# Mutations in an antibody Fv modelled against a GatB/YqeY domain-containing protein

The target is a GatB/YqeY domain-containing protein from the Microgenomates group.

Target sequence: MLSADRIKAEMVAAMKSGDALKVSVLRMLISALGYKQIDVQRDLTDEDVTVVVQNEAKKRREAIESFAKAGRTESVAKEKRELEILQAYLPK

Starting Fv, numbered sequentially along each chain: VH: QVQLLESGGKLVKPGGSLRLSCAASGFILLVDEMIWIRQAPGKGLEWISYILPMVDETIYADSLMGRFTISRDNAKNSLYLQMNSLRTEDTAVYYCARLGNGRDSSGGSETPRFHWGQGTLVTVSS VL: DIVMTQSPLSLPVTPGEPASISCRSSQSLANNGGGNFLEWYLQKPGQSPQLLIYLDSNRASGVPDRFSGSGSGTDFTLKISRVEAEDAGVYYCMQRVGAHITFGGGTKVEIK

This is the structural model for those sequences.
Amino acid sequence: MLSADRIKAEMVAAMKSGDALKVSVLRMLISALGYKQIDVQRDLTDEDVTVVVQNEAKKRREAIESFAKAGRTESVAKEKRELEILQAYLPK
Amino acid sequence: QVQLLESGGKLVKPGGSLRLSCAASGFILLVDEMIWIRQAPGKGLEWISYILPMVDETIYADSLMGRFTISRDNAKNSLYLQMNSLRTEDTAVYYCARLGNGRDSSGGSETPRFHWGQGTLVTVSS
Amino acid sequence: DIVMTQSPLSLPVTPGEPASISCRSSQSLANNGGGNFLEWYLQKPGQSPQLLIYLDSNRASGVPDRFSGSGSGTDFTLKISRVEAEDAGVYYCMQRVGAHITFGGGTKVEIK
């Protein structure tokens, strides 16, 4: 089960271990969770967290498709690396 | 539009305490990483501390050794720096800064986006 | 902490000429296939610092294309292809790889 507390703890651990790419992605994800929590005005459930992660992953997939059509190969590579990090938090 | 306004800087004697404030507008301070950075007169930039989005986890520069505390008040959308046991070498302009989440509404690139306040001057002198 | 060393400390430049600023880190700033977590800032006289370059080579929004960054691992360079009068100020490199943020000592660009 995915939880907001786990994602926050993993961001802190990534900062301490110097995993800068993971920190960058998780910082963005935690901000998205923050906006979701403000919108619903209650604590997030594990299901809410899963939906937010899925939406962030979907944004990367859509960006990959768009950048590929525009021939922007470095942007595609960056979006793919971010997508891989997000996918680690999704159920199989 | 994003704005950050620091206040509270003044003349303080060594050993004293002072709390700096940073009022934020144009964004929700809780959802972004917030940072304090200082610059002594004629010197370079020195990071002091940051507070992570959505958690109370705080990170400090080693040189401060527990004398400074970063905090935020979500109801006031404000960031604070509590400074204790002040020394003359703490004399500096203190900036608050915001690191945005990096994903803009266009959905494309992640871009770290520091927004800096104008700074507030703290002078520690007898 | 990761030590950031800039050179030169002062760089007088004739308008229209190129400028190059070096930054070296005591540890690699590479992030597993995502580039280097190094940023460049410009502080103009009397102003707050402003972001120029992130991830060692990406220009921030609104930054002219005469600014370019490059580098690998521990050695980074900021280039200005044609210096203009408004480019005067102090340039800083900064790293955000570890938990602690550190800045270079600064390079003062002066217009002759």

All structures and binding outcomes here are computed predictions, not measurements.

## 1. Heavy Ser109→Tyr

Heavy Ser109, in CDR-H3, grazes target Phe67, Lys78 and Glu79. Tyrosine leaves predicted affinity about level with the starting design, which remains the reference. The ring only brushes target Met28, Lys78 and Glu79, so its extra surface apparently finds little to cover.

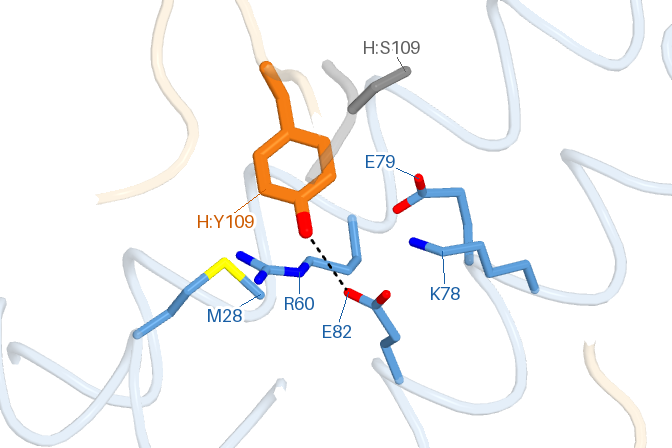
Heavy Ser109→Tyr near target Met28, Lys78 and Glu79, with the old side chain overlaid in gray, the new one in orange and target residues in blue. Only one of the repeated predictions is pictured each time, with dashes for its possible hydrogen bonds; the discussion ignores those that don't recur across predictions.

## 2. Heavy Asn101→Phe

Heavy Asn101, in CDR-H3, rests against target Met28. The mutation is roughly neutral for predicted binding and is not kept. Phenylalanine lies against target Arg27 as well as Met28, and heavy Met54 reaches target Gln37, but the added packing brings no evident benefit.

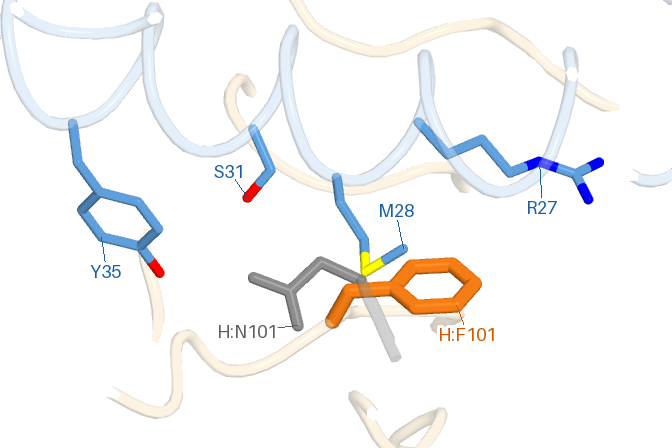
Heavy Asn101→Phe with target Arg27, Met28, Ser31 and Tyr35.

## 3. Heavy Asp32→Gly

Heavy Asp32, in CDR-H1, makes glancing contact with target Ser31. Removing its side chain has little expected effect on affinity, and the reference stands. Glycine has no persistent target contact, while heavy Met54 again meets target Gln37. The aspartate seems to contribute little at this stage.

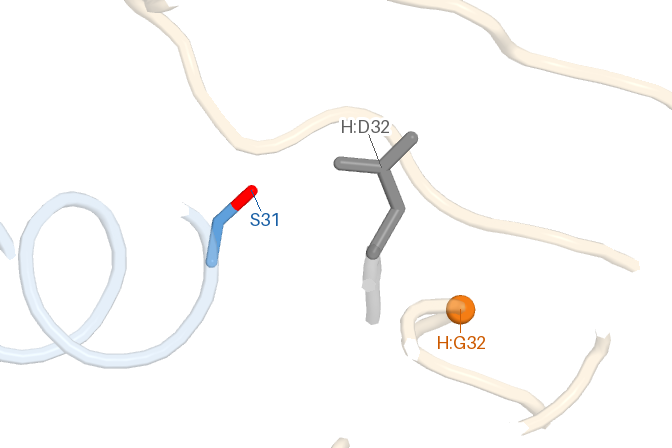
Heavy Asp32→Gly with target Ser31.

## 4. Heavy Glu110→Thr

Heavy Glu110, in CDR-H3, sits near the like-charged target Glu82. The threonine variant is predicted to bind about as well as the reference and is set aside. Threonine makes no steady contact, and light Asn31 gains packing on target Ala20. Any repulsion relieved is probably mild, as is common between solvent-exposed charges.

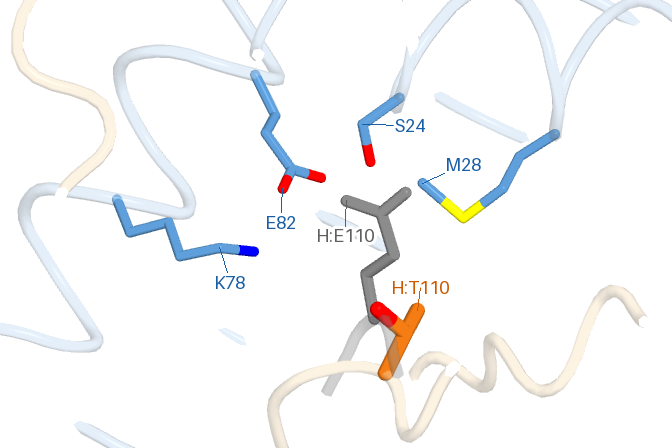
Heavy Glu110→Thr with target Lys78 and Glu82.

## 5. Heavy Arg103→Val

Heavy Arg103, in CDR-H3, forms a salt bridge with target Glu79 but also lies against the positively charged target Arg60. Valine leaves modelled affinity essentially unchanged and is not adopted. It settles against target Met28, Ser31, Ala32 and Tyr35, perhaps trading mixed electrostatics for packing of similar value.

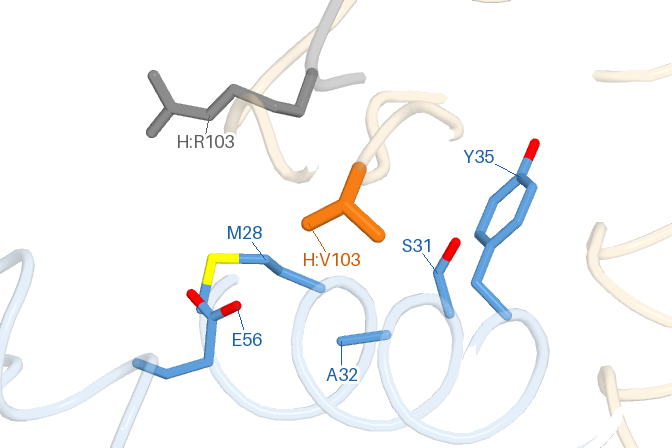
Heavy Arg103→Val, overlaid on the new pose, with target Met28, Ser31, Ala32 and Tyr35.

## 6. Light Ile101→Tyr

Light Ile101, in CDR-L3, has no lasting contact with the target. The mutation helps predicted binding, and this design becomes the reference. Tyrosine just reaches target Arg27, while in CDR-L1 light Asn31 packs against target Ala20 and light Asn32 hydrogen-bonds to target Asp19. The longer, polar-tipped side chain may help seat the light chain, although its faint direct contact hardly explains the gain.

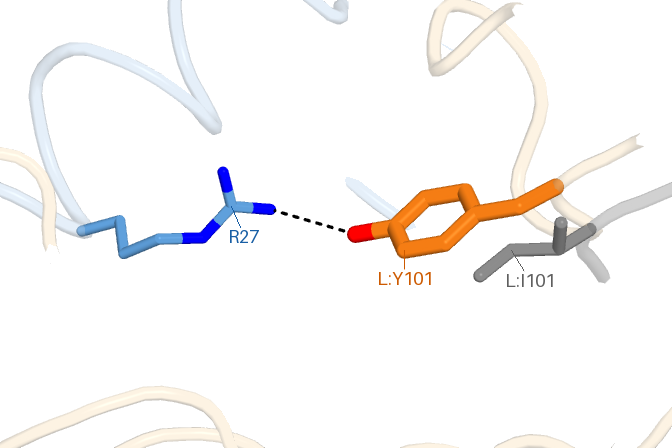
Light Ile101→Tyr with target Arg27.

## 7. Light Phe37→Ser

Light Phe37, in CDR-L1, covers target Ala20, Leu21 and Ser24. Serine brings a large predicted loss of affinity and is discarded. No reliable bound structure emerges. A small polar side chain presumably cannot replace the ring on this mostly nonpolar helical patch.

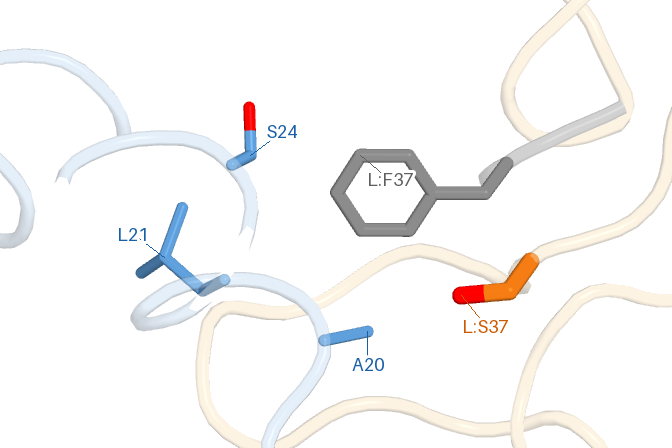
Light Phe37→Ser with target Ala20, Leu21 and Ser24.

## 8. Heavy Ile59→Gly/light Gly34→Ser

Heavy Ile59, in CDR-H2, contacts target Met15, and light Gly34, in CDR-L1, skirts target Leu21, Lys78 and Arg81. The double variant is expected to bind much like the reference, which is retained.

Heavy Gly59 loses the contact, light Ser34 leans on target Lys78, and heavy Arg113 hydrogen-bonds to target Ser31. Heavy Asn101 leaves target Met28, and the bond from light Asn32 to target Asp19 disappears. Gains and losses may cancel, but the mutations cannot be judged separately.

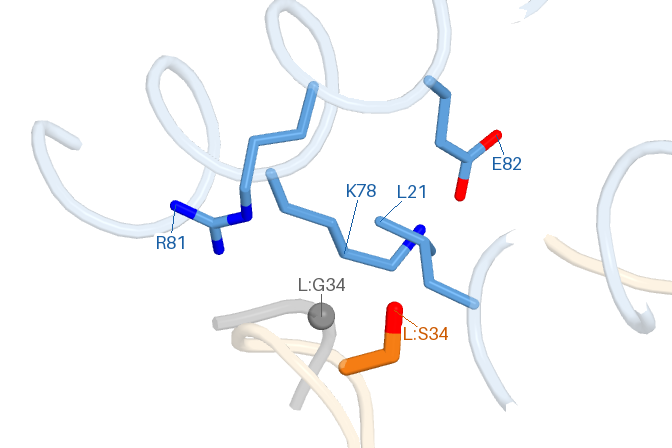
Light Gly34→Ser with target Leu21, Lys78, Arg81 and Glu82.

## 9. Heavy Asn101→Gln

In the current reference, heavy Asn101 lies against target Arg27 and Met28. Glutamine keeps predicted affinity about the same and is not carried forward. It retains only the Met28 contact, and light Asn32 releases target Asp19. With asparagine, phenylalanine and glutamine faring alike, this position appears permissive.

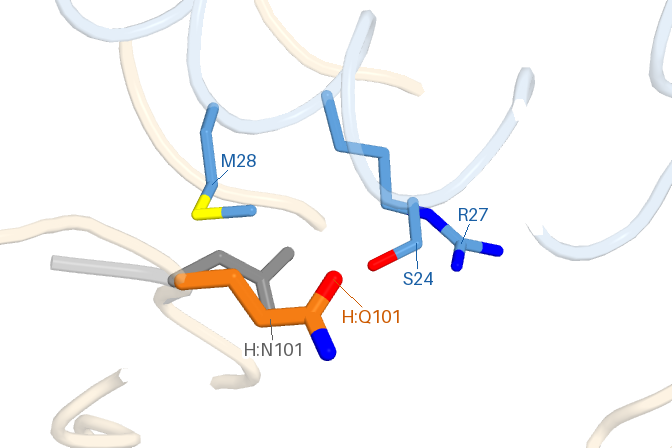
Heavy Asn101→Gln with target Ser24, Arg27 and Met28.

## 10. Heavy Val31→Lys

Heavy Val31, in CDR-H1, fits against target Gly34 and Tyr35 while its backbone hydrogen-bonds to target Ser31. The mutation severely hurts predicted binding and is dropped. The complex can no longer be modelled with confidence. A helical glycine allows close approach, which probably suits compact valine far better than long, charged lysine.

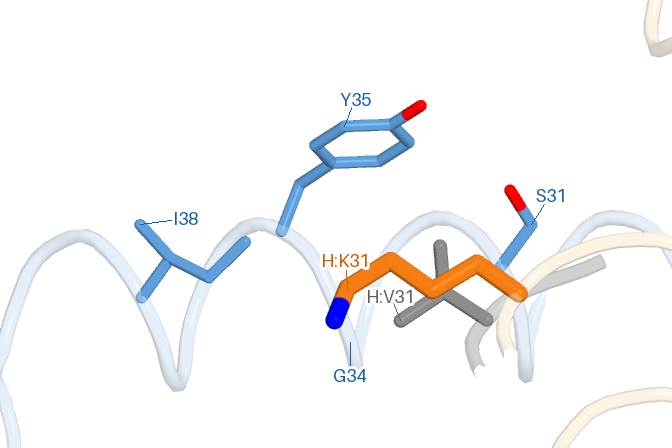
Heavy Val31→Lys with target Ser31, Gly34, Tyr35 and Ile38.

## 11. Heavy Ser105→Asn/light Arg96→Asn

Heavy Ser105, in CDR-H3, grazes target Glu62, and light Arg96, in CDR-L3, sits near the like-charged target Arg27. Together the mutations lower predicted affinity, so the reference stays.

Heavy Asn105 has no stable contact, and light Asn96 brushes target Ala20. Heavy Asp32 bonds to target Ser31, and light Val97 and Ala99 meet target Ala20 and Met15, respectively. However, light Asn31 and Asn32 lose their contacts with target Ala20 and Asp19. This rearrangement may outweigh any relief of repulsion, though neither mutation is isolated as its cause.

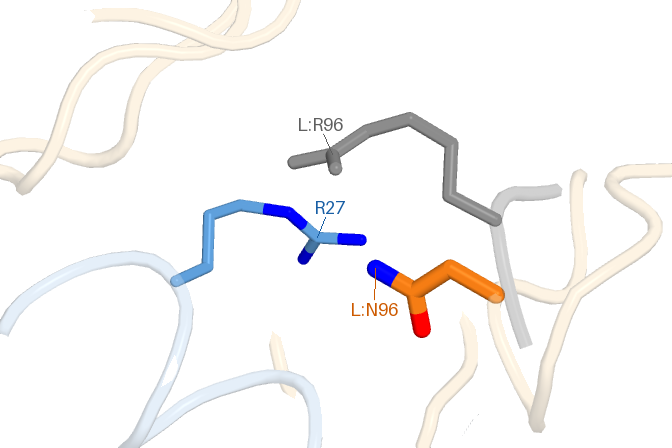
Light Arg96→Asn with target Arg27.

## 12. Heavy Ile28→Pro

Heavy Ile28, in CDR-H1, rests on target Ile38. The proline variant is predicted to bind better and becomes the reference. Proline contacts both Tyr35 and Ile38 of the target, heavy Asp32 hydrogen-bonds to target Ser31, and heavy Leu99 packs against target Arg27. The nonpolar ring likely suits this hydrophobic helix face and may also stiffen the loop.

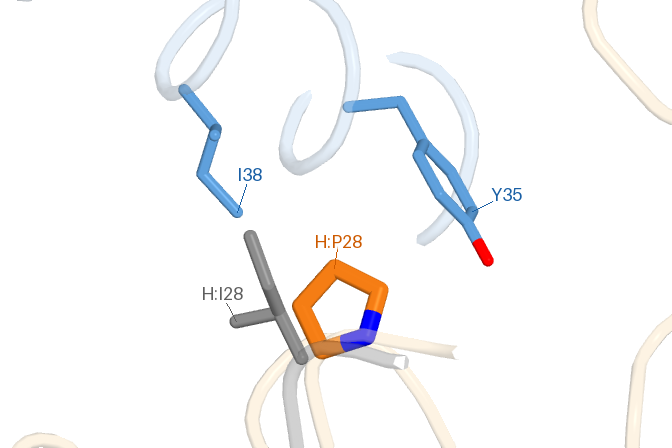
Heavy Ile28→Pro with target Tyr35 and Ile38.

## 13. Heavy Leu52→Arg/light Asn31→Gly

Heavy Leu52, in CDR-H2, nestles against target Met11 and Met15, while light Asn31, in CDR-L1, contacts target Ala20 and Leu21. The pair sharply lowers predicted affinity and is rejected. No dependable pose is found. Placing a charge against methionines could be responsible, as could stripping a contacting side chain from CDR-L1.

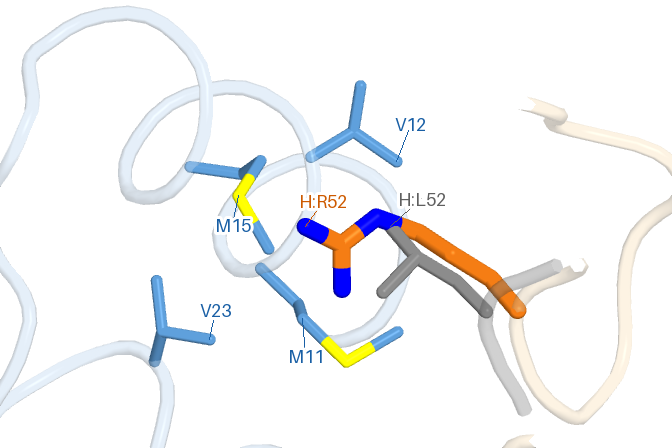
Heavy Leu52→Arg, laid onto the earlier pose, with target Met11, Val12, Met15 and Val23.

## 14. Heavy Gly102→Thr/Gly107→Thr

In CDR-H3, heavy Gly102 has no consistent target contact and heavy Gly107 skims target Lys59. The combined change helps modelled binding and gives a new reference.

Heavy Thr102 lightly touches target Met28 and Lys59, and heavy Thr107 grazes target Glu62 and Ala63. Light Tyr101 now hydrogen-bonds to target Arg27 and light Asn31 to the backbone of target Ala20, while heavy Leu99 leaves Arg27. Replacing glycines with β-branched residues may restrain the loop, but neither threonine can be credited alone.

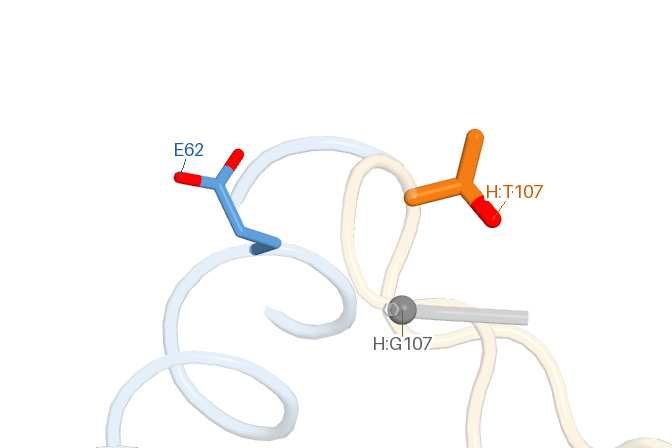
Heavy Gly107→Thr, overlaid on the new pose, with target Glu62.

## 15. Light Gly98→Lys

Light Gly98, in CDR-L3, makes no sustained contact with the target. Lysine has little predicted effect on affinity and is not kept. It also stays clear of the target, which probably explains the tolerance. Light Asn31 loses its bond to the backbone of target Ala20 without apparent cost.

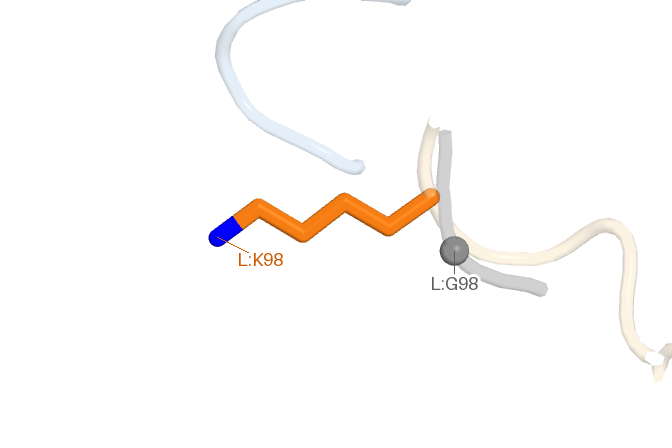
Light Gly98→Lys, with no target residue near enough to be drawn.

## 16. Heavy Pro28→Arg

Heavy Pro28 lies against target Tyr35 and Ile38. The arginine variant is predicted to bind far worse, so proline stays. Arginine keeps only the Ile38 contact, and heavy Asp32 loses its bond to target Ser31, although heavy Asn101 gains packing on target Arg27. Since isoleucine and proline both fare better, the site seems to favor compact, nonpolar residues.

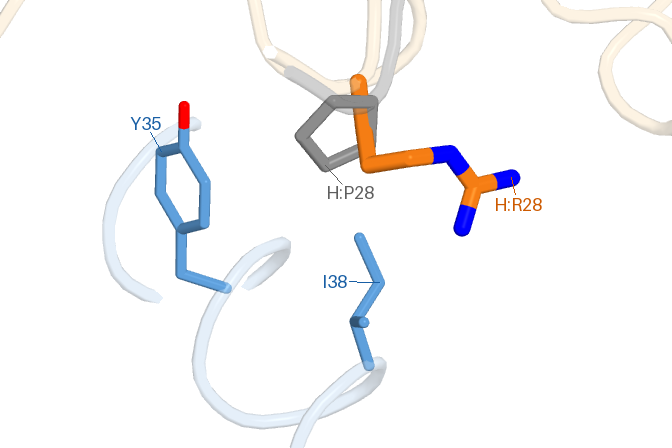
Heavy Pro28→Arg with target Tyr35 and Ile38.

## 17. Heavy Thr107→Phe

Heavy Thr107 sits at the margin of target Glu62 and Ala63. Phenylalanine lowers predicted affinity, and the reference is retained. The ring leaves those residues and only grazes target Phe67. Its bulk may disturb the loop, but such faint contacts do not settle the reason.

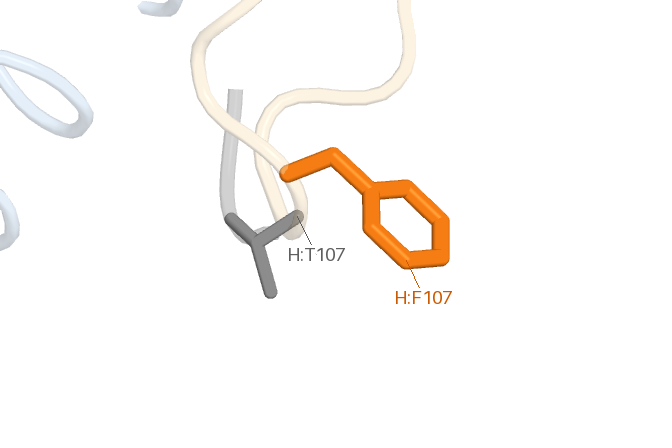
Heavy Thr107→Phe, overlaid on the new pose, with no target residue near enough to be drawn.

## The resulting Fv and the target's preferences

Design 14 is the best overall, carrying heavy Ile28→Pro/Gly102→Thr/Gly107→Thr and light Ile101→Tyr. It is predicted to bind far better than the starting Fv, with a confidently modelled interface.

Final sequence: VH: QVQLLESGGKLVKPGGSLRLSCAASGFPLLVDEMIWIRQAPGKGLEWISYILPMVDETIYADSLMGRFTISRDNAKNSLYLQMNSLRTEDTAVYYCARLGNTRDSSTGSETPRFHWGQGTLVTVSS VL: DIVMTQSPLSLPVTPGEPASISCRSSQSLANNGGGNFLEWYLQKPGQSPQLLIYLDSNRASGVPDRFSGSGSGTDFTLKISRVEAEDAGVYYCMQRVGAHYTFGGGTKVEIK

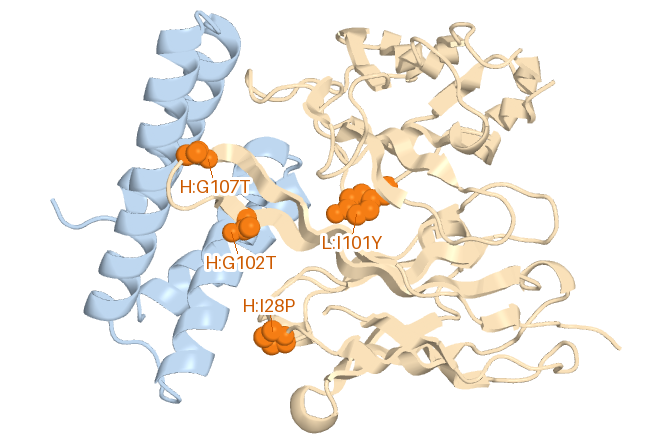
The final complex, with the target in pale blue, the binder in pale orange and side chains that differ from the start as orange spheres.

The predictions favor close nonpolar packing on the target's helices: proline at heavy 28 against target Tyr35 and Ile38, compact valine at heavy 31 against target Gly34 and Tyr35, and phenylalanine at light 37 over target Ala20, Leu21 and Ser24. Heavy Leu52, Pro53 and Met54 extend this packing across target Met11, Ile30 and Gly34, although none is tested alone.

Polar contacts complete the modelled interface. Target Arg27 takes a salt bridge from heavy Glu33 and a hydrogen bond from the favored tyrosine at light 101, while light Asn31 and Asn32 bond to the target's Gly18–Leu21 stretch. In CDR-H3, the threonine pair at heavy 102 and 107 is preferred to glycines, whereas heavy 101, 103, 109 and 110 accept the substitutions tried without benefit.

The predictions argue against long, charged residues at heavy 28 and 31, a small polar residue at light 37 and a bulky ring at heavy 107. They also disfavor heavy Arg52 combined with light Gly31, and heavy Asn105 combined with light Asn96. Removing a like-charge pairing is not, in these designs, enough to improve predicted binding.